Side chain choices in a minibinder against nickel superoxide dismutase

The starting design is a 94-residue minibinder that lays its second and third helices against a largely helical face of its target, nickel superoxide dismutase. All structures and binding effects here come from computation, not from measurement.

Target sequence: MFNLIAFLKPRTAHAHCDIPCGIYDPVVAKIAAQTVQKMVLRMQSLEAPQPGAPSPERQTYANTFARYITVKEEHAEKCKEELRILWADYAWPNTDANEIAAKFNAALKLAGQCKQTVSMENAEALVAACDDIASAFWATKSVEYSDPNAAARYGA

Starting design: QHIDFAALTIKQFRVAGETFLRFVREAIKGAKGGTKELLKQTARSLENLLDFDDDVSADEFRDMQQNLKRLVHAFDRQYGAGLEQYLIEVLKHH

The predicted pose of the binder on its target:
Amino acid sequence: MFNLIAFLKPRTAHAHCDIPCGIYDPVVAKIAAQTVQKMVLRMQSLEAPQPGAPSPERQTYANTFARYITVKEEHAEKCKEELRILWADYAWPNTDANEIAAKFNAALKLAGQCKQTVSMENAEALVAACDDIASAFWATKSVEYSDPNAAARYGA
Amino acid sequence: QHIDFAALTIKQFRVAGETFLRFVREAIKGAKGGTKELLKQTARSLENLLDFDDDVSADEFRDMQQNLKRLVHAFDRQYGAGLEQYLIEVLKHH
């Protein structure tokens, strides 16, 4: 049975129905990708309790892992959503559509891979793919891309 | 269709968690790289979650039910495995 309510769900404020907001910045997708990267770091640093550890310590470990993995998956999906909006709604003036599509497809694939793995290599590649898209985006506005606050945002 | 994790008895919780852990342990055997690492961490989390005595407090057990819910849903979002639907069938006998 087709779910009519799900069909009518409102979109987020970023994508107002069928009218683009007209303001775009790839950093929104990059922030989500950096959150994925941070969760991978936290998951790789999380130490399992020793055998025989007290129940509260064991339950804290299990709860912390579940929260990290949930945040990672949610932000990988948010990264994909923001990338799809930018790809579909920005006009990409004076660009080769095949080259732009290749950048977005690479980033979307990496975001999906980040959901299925604990891999700093994949997370760093996703952030780099977001930077590649950002460089192309700002070039359409004759702006040289930089993100000087990226390290501080990540957690300097 | 979804499990009401907050309504699981301790016995049902153990059945669901142990079934899930068996799935993860089998998946580890064929996995590589970052997928294998994620599955190993999932198994370790389940092992710690399932290591409790039946006299656990109601408040602690509620947190454990929420934790199991997060892990089941994450696994299905990661791999499309149909784990929750399989667990529903298993729990009909408990």

On binder helix 2, G34, T35 and L38 meet the target's Q116 to V118 stretch, Q41 and S45 lie against target F65, and R44 and N48 reach target Y61. In the following loop, binder D51 forms a salt bridge with target R58. Helix 3 runs back past target Q59, N63, A66 and E73. Each step makes one substitution in the binder and compares it with the current lead, initially the starting design.

Q: How would you characterise the effect of T42I on binding?

A: Unfavourable: predicted binding suffers greatly. Binder T42, on helix 2, only grazes target F65, and with isoleucine the binder cannot be placed reliably. A larger nonpolar group might seem to suit a neighbouring aromatic ring, but there may be no room for it. The lead keeps T42.

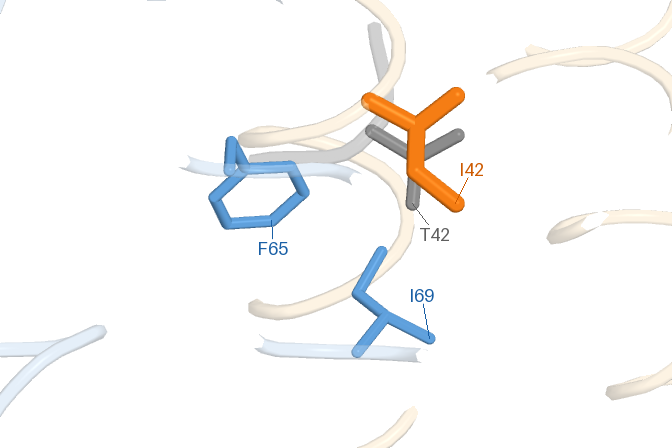
T42I near target F65 and I69, with the old side chain in gray, the new one in orange and target residues in blue. Only one of the repeated predictions is pictured each time, with dashes for its possible hydrogen bonds; only those that persist from model to model count as bonds in the text.

Q: Which label fits N67M: beneficial, detrimental or neutral?

A: Detrimental, by a wide predicted margin. Binder N67, on helix 3, rests against target N63, whereas the methionine variant has no dependable binding arrangement. A short amide plausibly suits this polar neighbour better than a long nonpolar chain does. N67 stays.

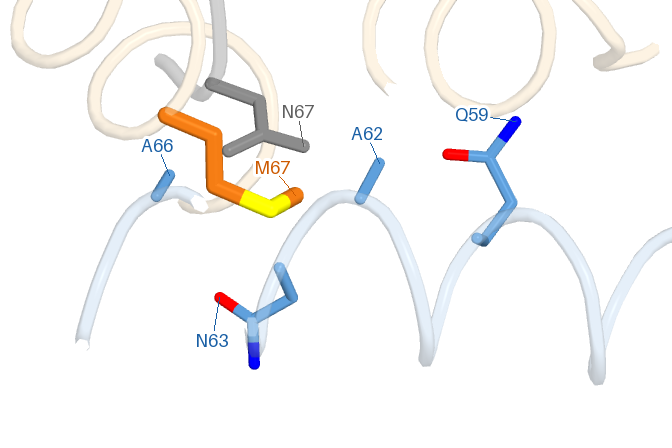
N67M with target Q59, A62, N63 and A66.

Q: Up, down or flat: where does L49S take binding?

A: Far down, in the prediction. Leucine and serine at this helix 2 position both hydrogen bond to target Q59 through the binder's backbone, but the variant loses the contact between binder R70 and target A66. Since the hydrogen bond survives, the likely loss is leucine's nonpolar bulk, which may support the surrounding interface. L49 is retained.

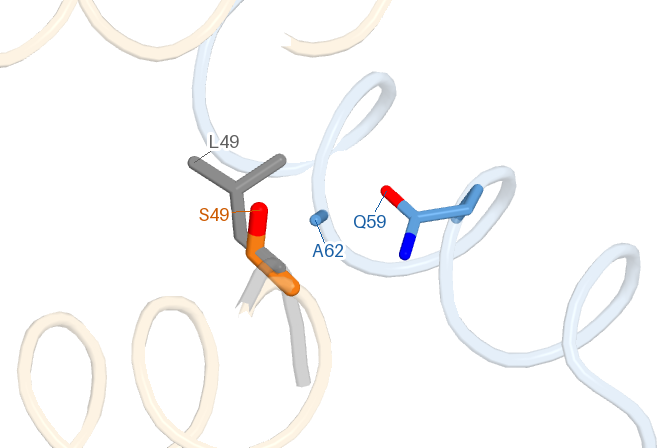
L49S beside target Q59 and A62.

Q: What is the effect of G34T on binding?

A: Strongly unfavourable, as modelled. Binder G34, on helix 2, makes a backbone-to-backbone hydrogen bond with target V118. The threonine variant finds no convincing placement. Having no side chain, glycine probably allows a close approach that a branched residue obstructs. The lead keeps G34.

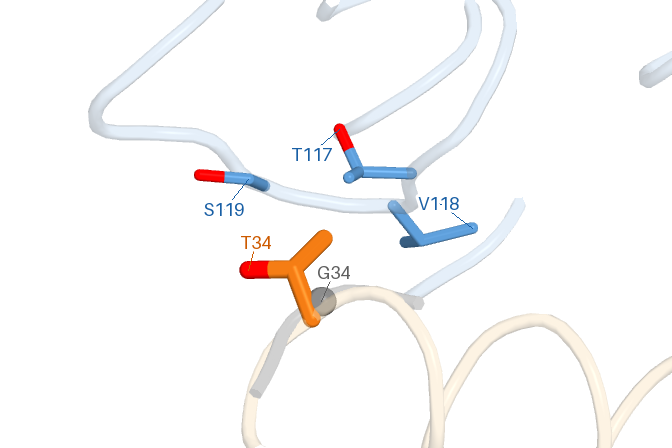
G34T laid onto the current lead's pose, near target T117, V118 and S119.

Q: Is S45I beneficial, detrimental or neutral?

A: Detrimental, with a large computed loss. Binder S45 sits against target F65 from helix 2, and with isoleucine the binder's position becomes uncertain. Nonpolar chemistry should suit phenylalanine, so size or branching is the likelier problem. The substitution is dropped.

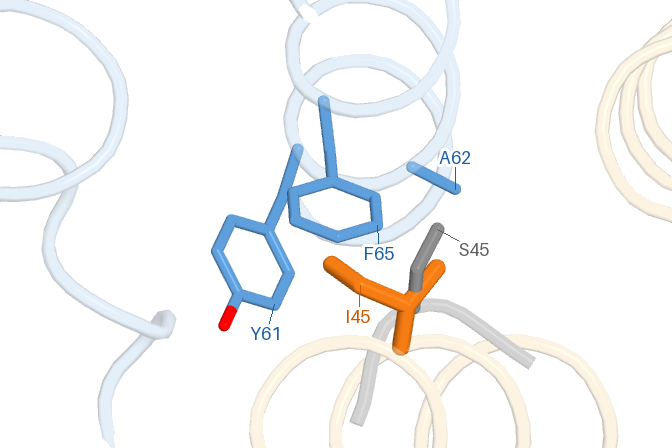
S45I with target Y61, A62 and F65.

Q: Does L49R send binding up, send it down or leave it flat?

A: Predicted binding goes sharply down. Binder L49 has its backbone hydrogen bond to target Q59, while the arginine variant yields no trustworthy complex to inspect. Both a small polar residue and a long charged one fare badly here, which suggests that leucine's nonpolar character matters. L49 stays.

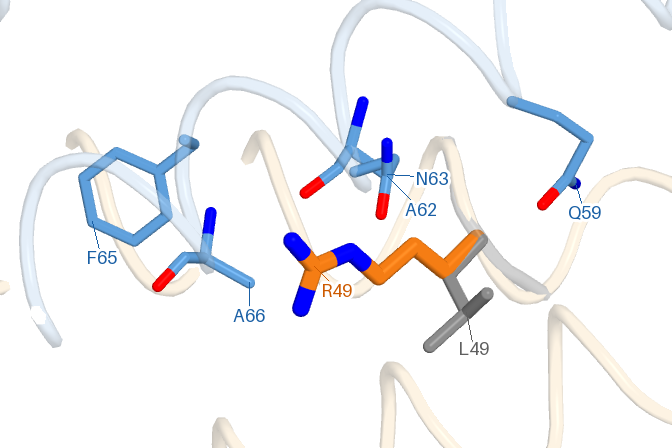
L49R overlaid on the current lead's pose, with target Q59, A62, N63, F65 and A66.

Q: How would you describe the effect of Y79T?

A: Unfavourable: binding is expected to suffer. Binder Y79, on helix 3, lies along target Q116 and hydrogen bonds to its backbone. Threonine makes no lasting contact with the target, presumably because it is too short. Binder T42 settles against target F65 in this variant, but that does not make up the difference. The lead keeps Y79.

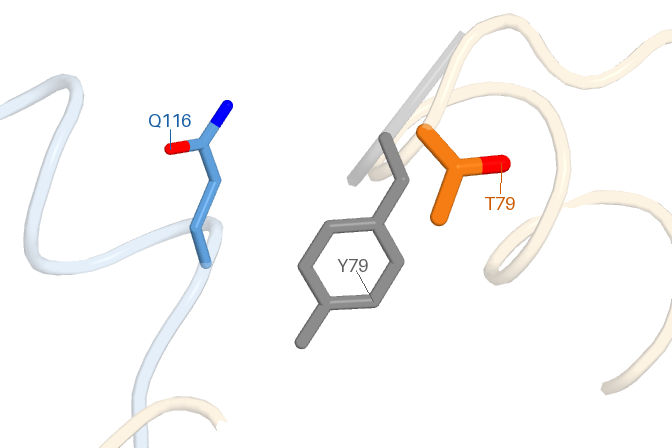
Y79T beside target Q116.

Q: Choose a label for Q41V: is it beneficial, detrimental or neutral?

A: Detrimental, according to the prediction. Binder Q41, on helix 2, touches target F65 and hydrogen bonds to the backbone of target M43. Valine keeps only the F65 contact, although binder S45 gains a hydrogen bond to the backbone of target A62. Valine seems too short to span the site, and it is not carried forward.

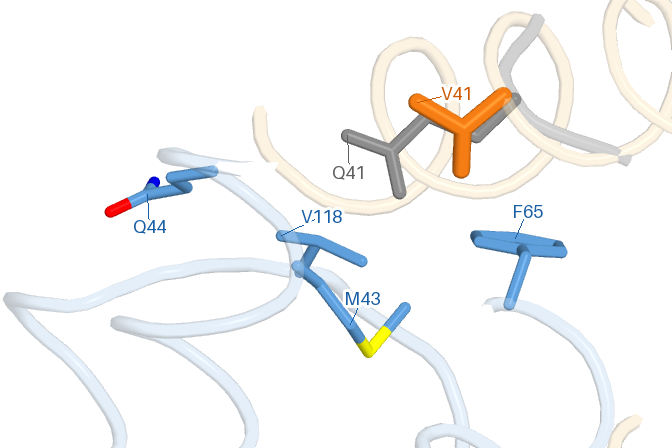
Q41V among target M43, Q44, F65 and V118.

Q: Up, down or flat: how does binding respond to N67H?

A: Down, and the computed drop is steep. Binder N67 contacts target N63, but the histidine variant has no well-defined position on the target. Histidine is polar and still fares as badly as methionine in broad terms, so asparagine's compact shape may be what fits. N67 remains.

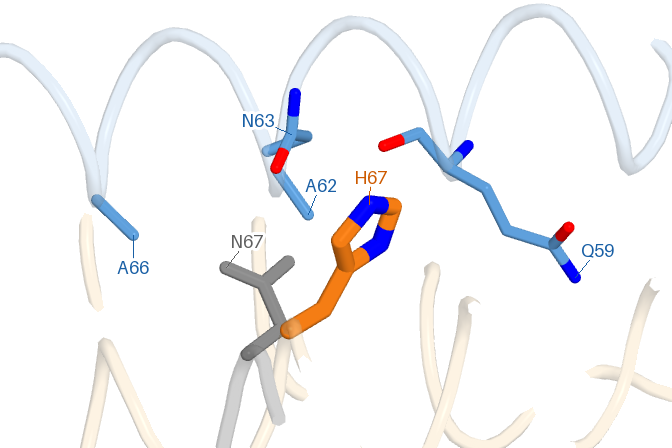
N67H near target Q59, A62, N63 and A66.

Q: How would you characterise the effect of Q41A?

A: Very unfavourable for predicted binding. Binder Q41 bridges target M43 and F65, and with alanine no reliable complex emerges. A lone methyl group probably leaves most of that space empty. The current lead is unchanged.

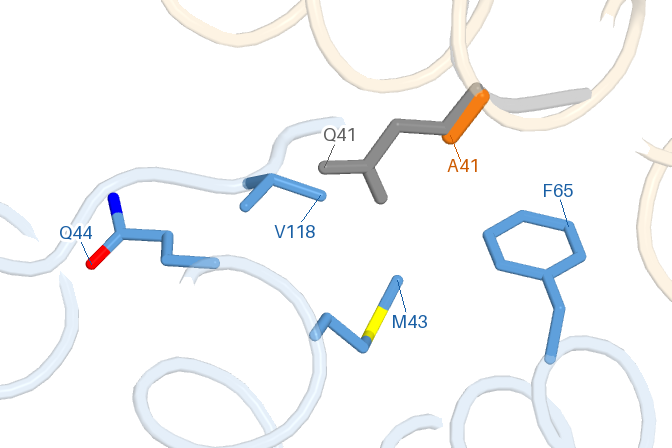
Q41A superimposed on the current lead's pose, with target M43, Q44, F65 and V118.

Q: Would you call Q41S beneficial, detrimental or neutral?

A: Detrimental, and heavily so in the model. The variant cannot be positioned with confidence. Serine can form hydrogen bonds, but it probably cannot reach the backbone of target M43 or cover target F65 as glutamine does. The substitution is set aside.

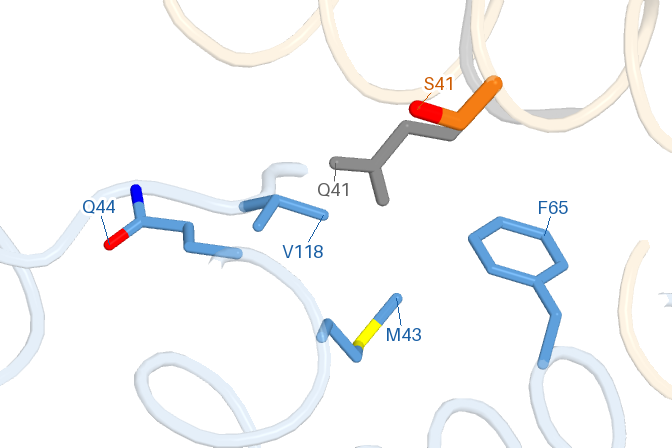
Q41S with target M43, Q44, F65 and V118.

Q: Is binding up, down or flat with Q41M?

A: Up, by a large predicted margin. Methionine gives up glutamine's hydrogen bond to the backbone of target M43, keeps the contact with target F65 and fits against target M43, Q44 and V118 as well. Taken with valine, alanine and serine, this suggests that the site needs reach, and that a flexible nonpolar chain filling it is worth more than the hydrogen bond. The Q41M variant becomes the current lead.

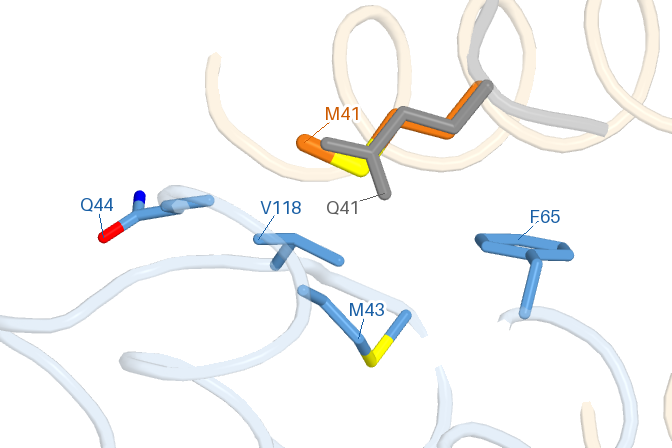
Q41M among target M43, Q44, F65 and V118.

Q: What effect does K40E have on binding?

A: Neutral: predicted binding is essentially unaltered. Neither lysine nor glutamate at this helix 2 position holds a contact with the target, which probably explains why reversing the charge matters so little. The current lead keeps K40, along with M41.

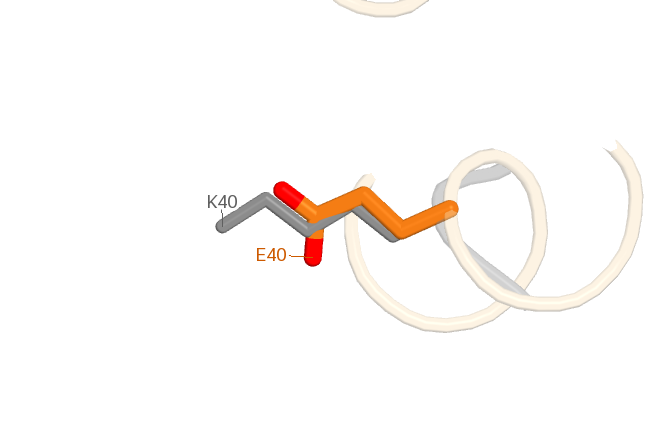
K40E on the binder, with no target residue close enough to be drawn.

Q: Which label suits R77Y: beneficial, detrimental or neutral?

A: Detrimental, with a large predicted loss. Binder R77, on helix 3, brushes target T70, E73, E74 and K115, while tyrosine sits more firmly against target E73 and K115. Those contacts alone do not explain the result. One possibility is that arginine's positive charge complements the two target glutamates in a way a neutral ring cannot. R77 stays.

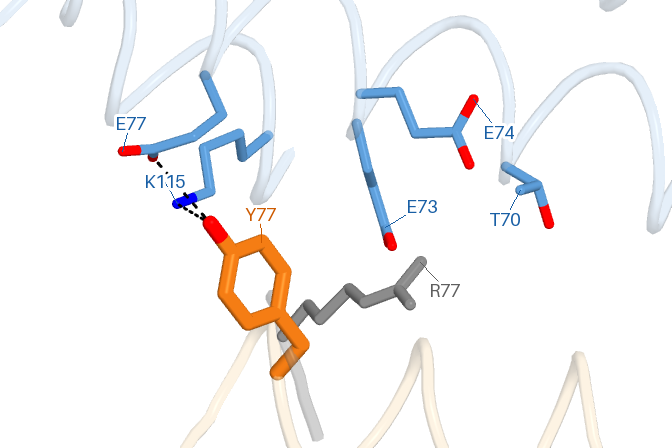
R77Y near target T70, E73, E74, E77 and K115.

Q: Up, down or flat: what does S45A do to binding?

A: Up, as computed. Alanine, like serine, lies against target F65. Elsewhere, binder N67 gains a hydrogen bond to target N63 and a contact with target A66, while binder R70 loses its hydrogen bond to target N63. Alanine favours helices and offers the ring a nonpolar surface without isoleucine's bulk, which may explain the gain. S45A joins Q41M in the current lead.

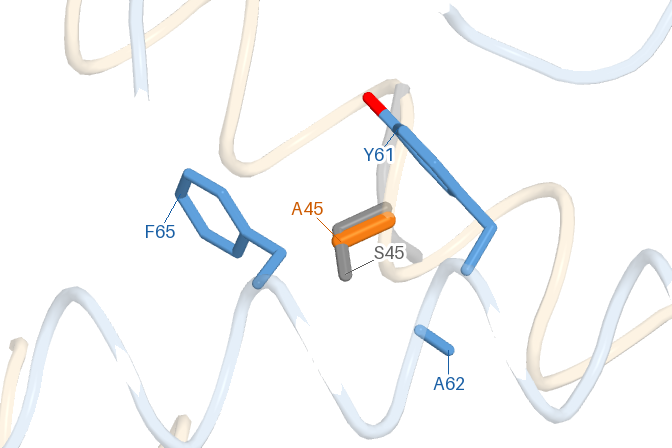
S45A beside target Y61, A62 and F65.

The best design overall carries Q41M and S45A. It is predicted to bind far better than the starting design, and its interface is modelled with confidence.

Final design: QHIDFAALTIKQFRVAGETFLRFVREAIKGAKGGTKELLKMTARALENLLDFDDDVSADEFRDMQQNLKRLVHAFDRQYGAGLEQYLIEVLKHH

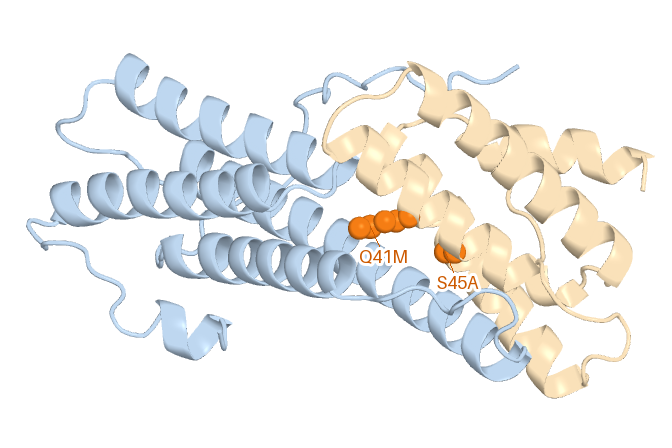
The whole final complex, with the target in pale blue, the binder in pale orange and the side chains changed by Q41M and S45A as orange spheres.

The predictions favour nonpolar side chains of carefully matched size around target F65. Binder position 41 does best with a long, flexible methionine that also reaches target M43, Q44 and V118, and position 45 does best with a small alanine. Around these, the binder is favoured by keeping glycine at 34 for a close backbone approach, threonine at 42, nonpolar leucine at 49, compact asparagine at 67, positive arginine at 77 near the target's glutamates, and tyrosine at 79 to reach target Q116. Binder T35, L38, R44, N48, D51, L71 and Q78 also help carry the modelled interface, though no step tests them.

The predictions argue against shortening binder position 41 or 79, adding bulk at 34, 42, 45 or 67, placing a polar or charged residue at 49, and trading the arginine at 77 for tyrosine.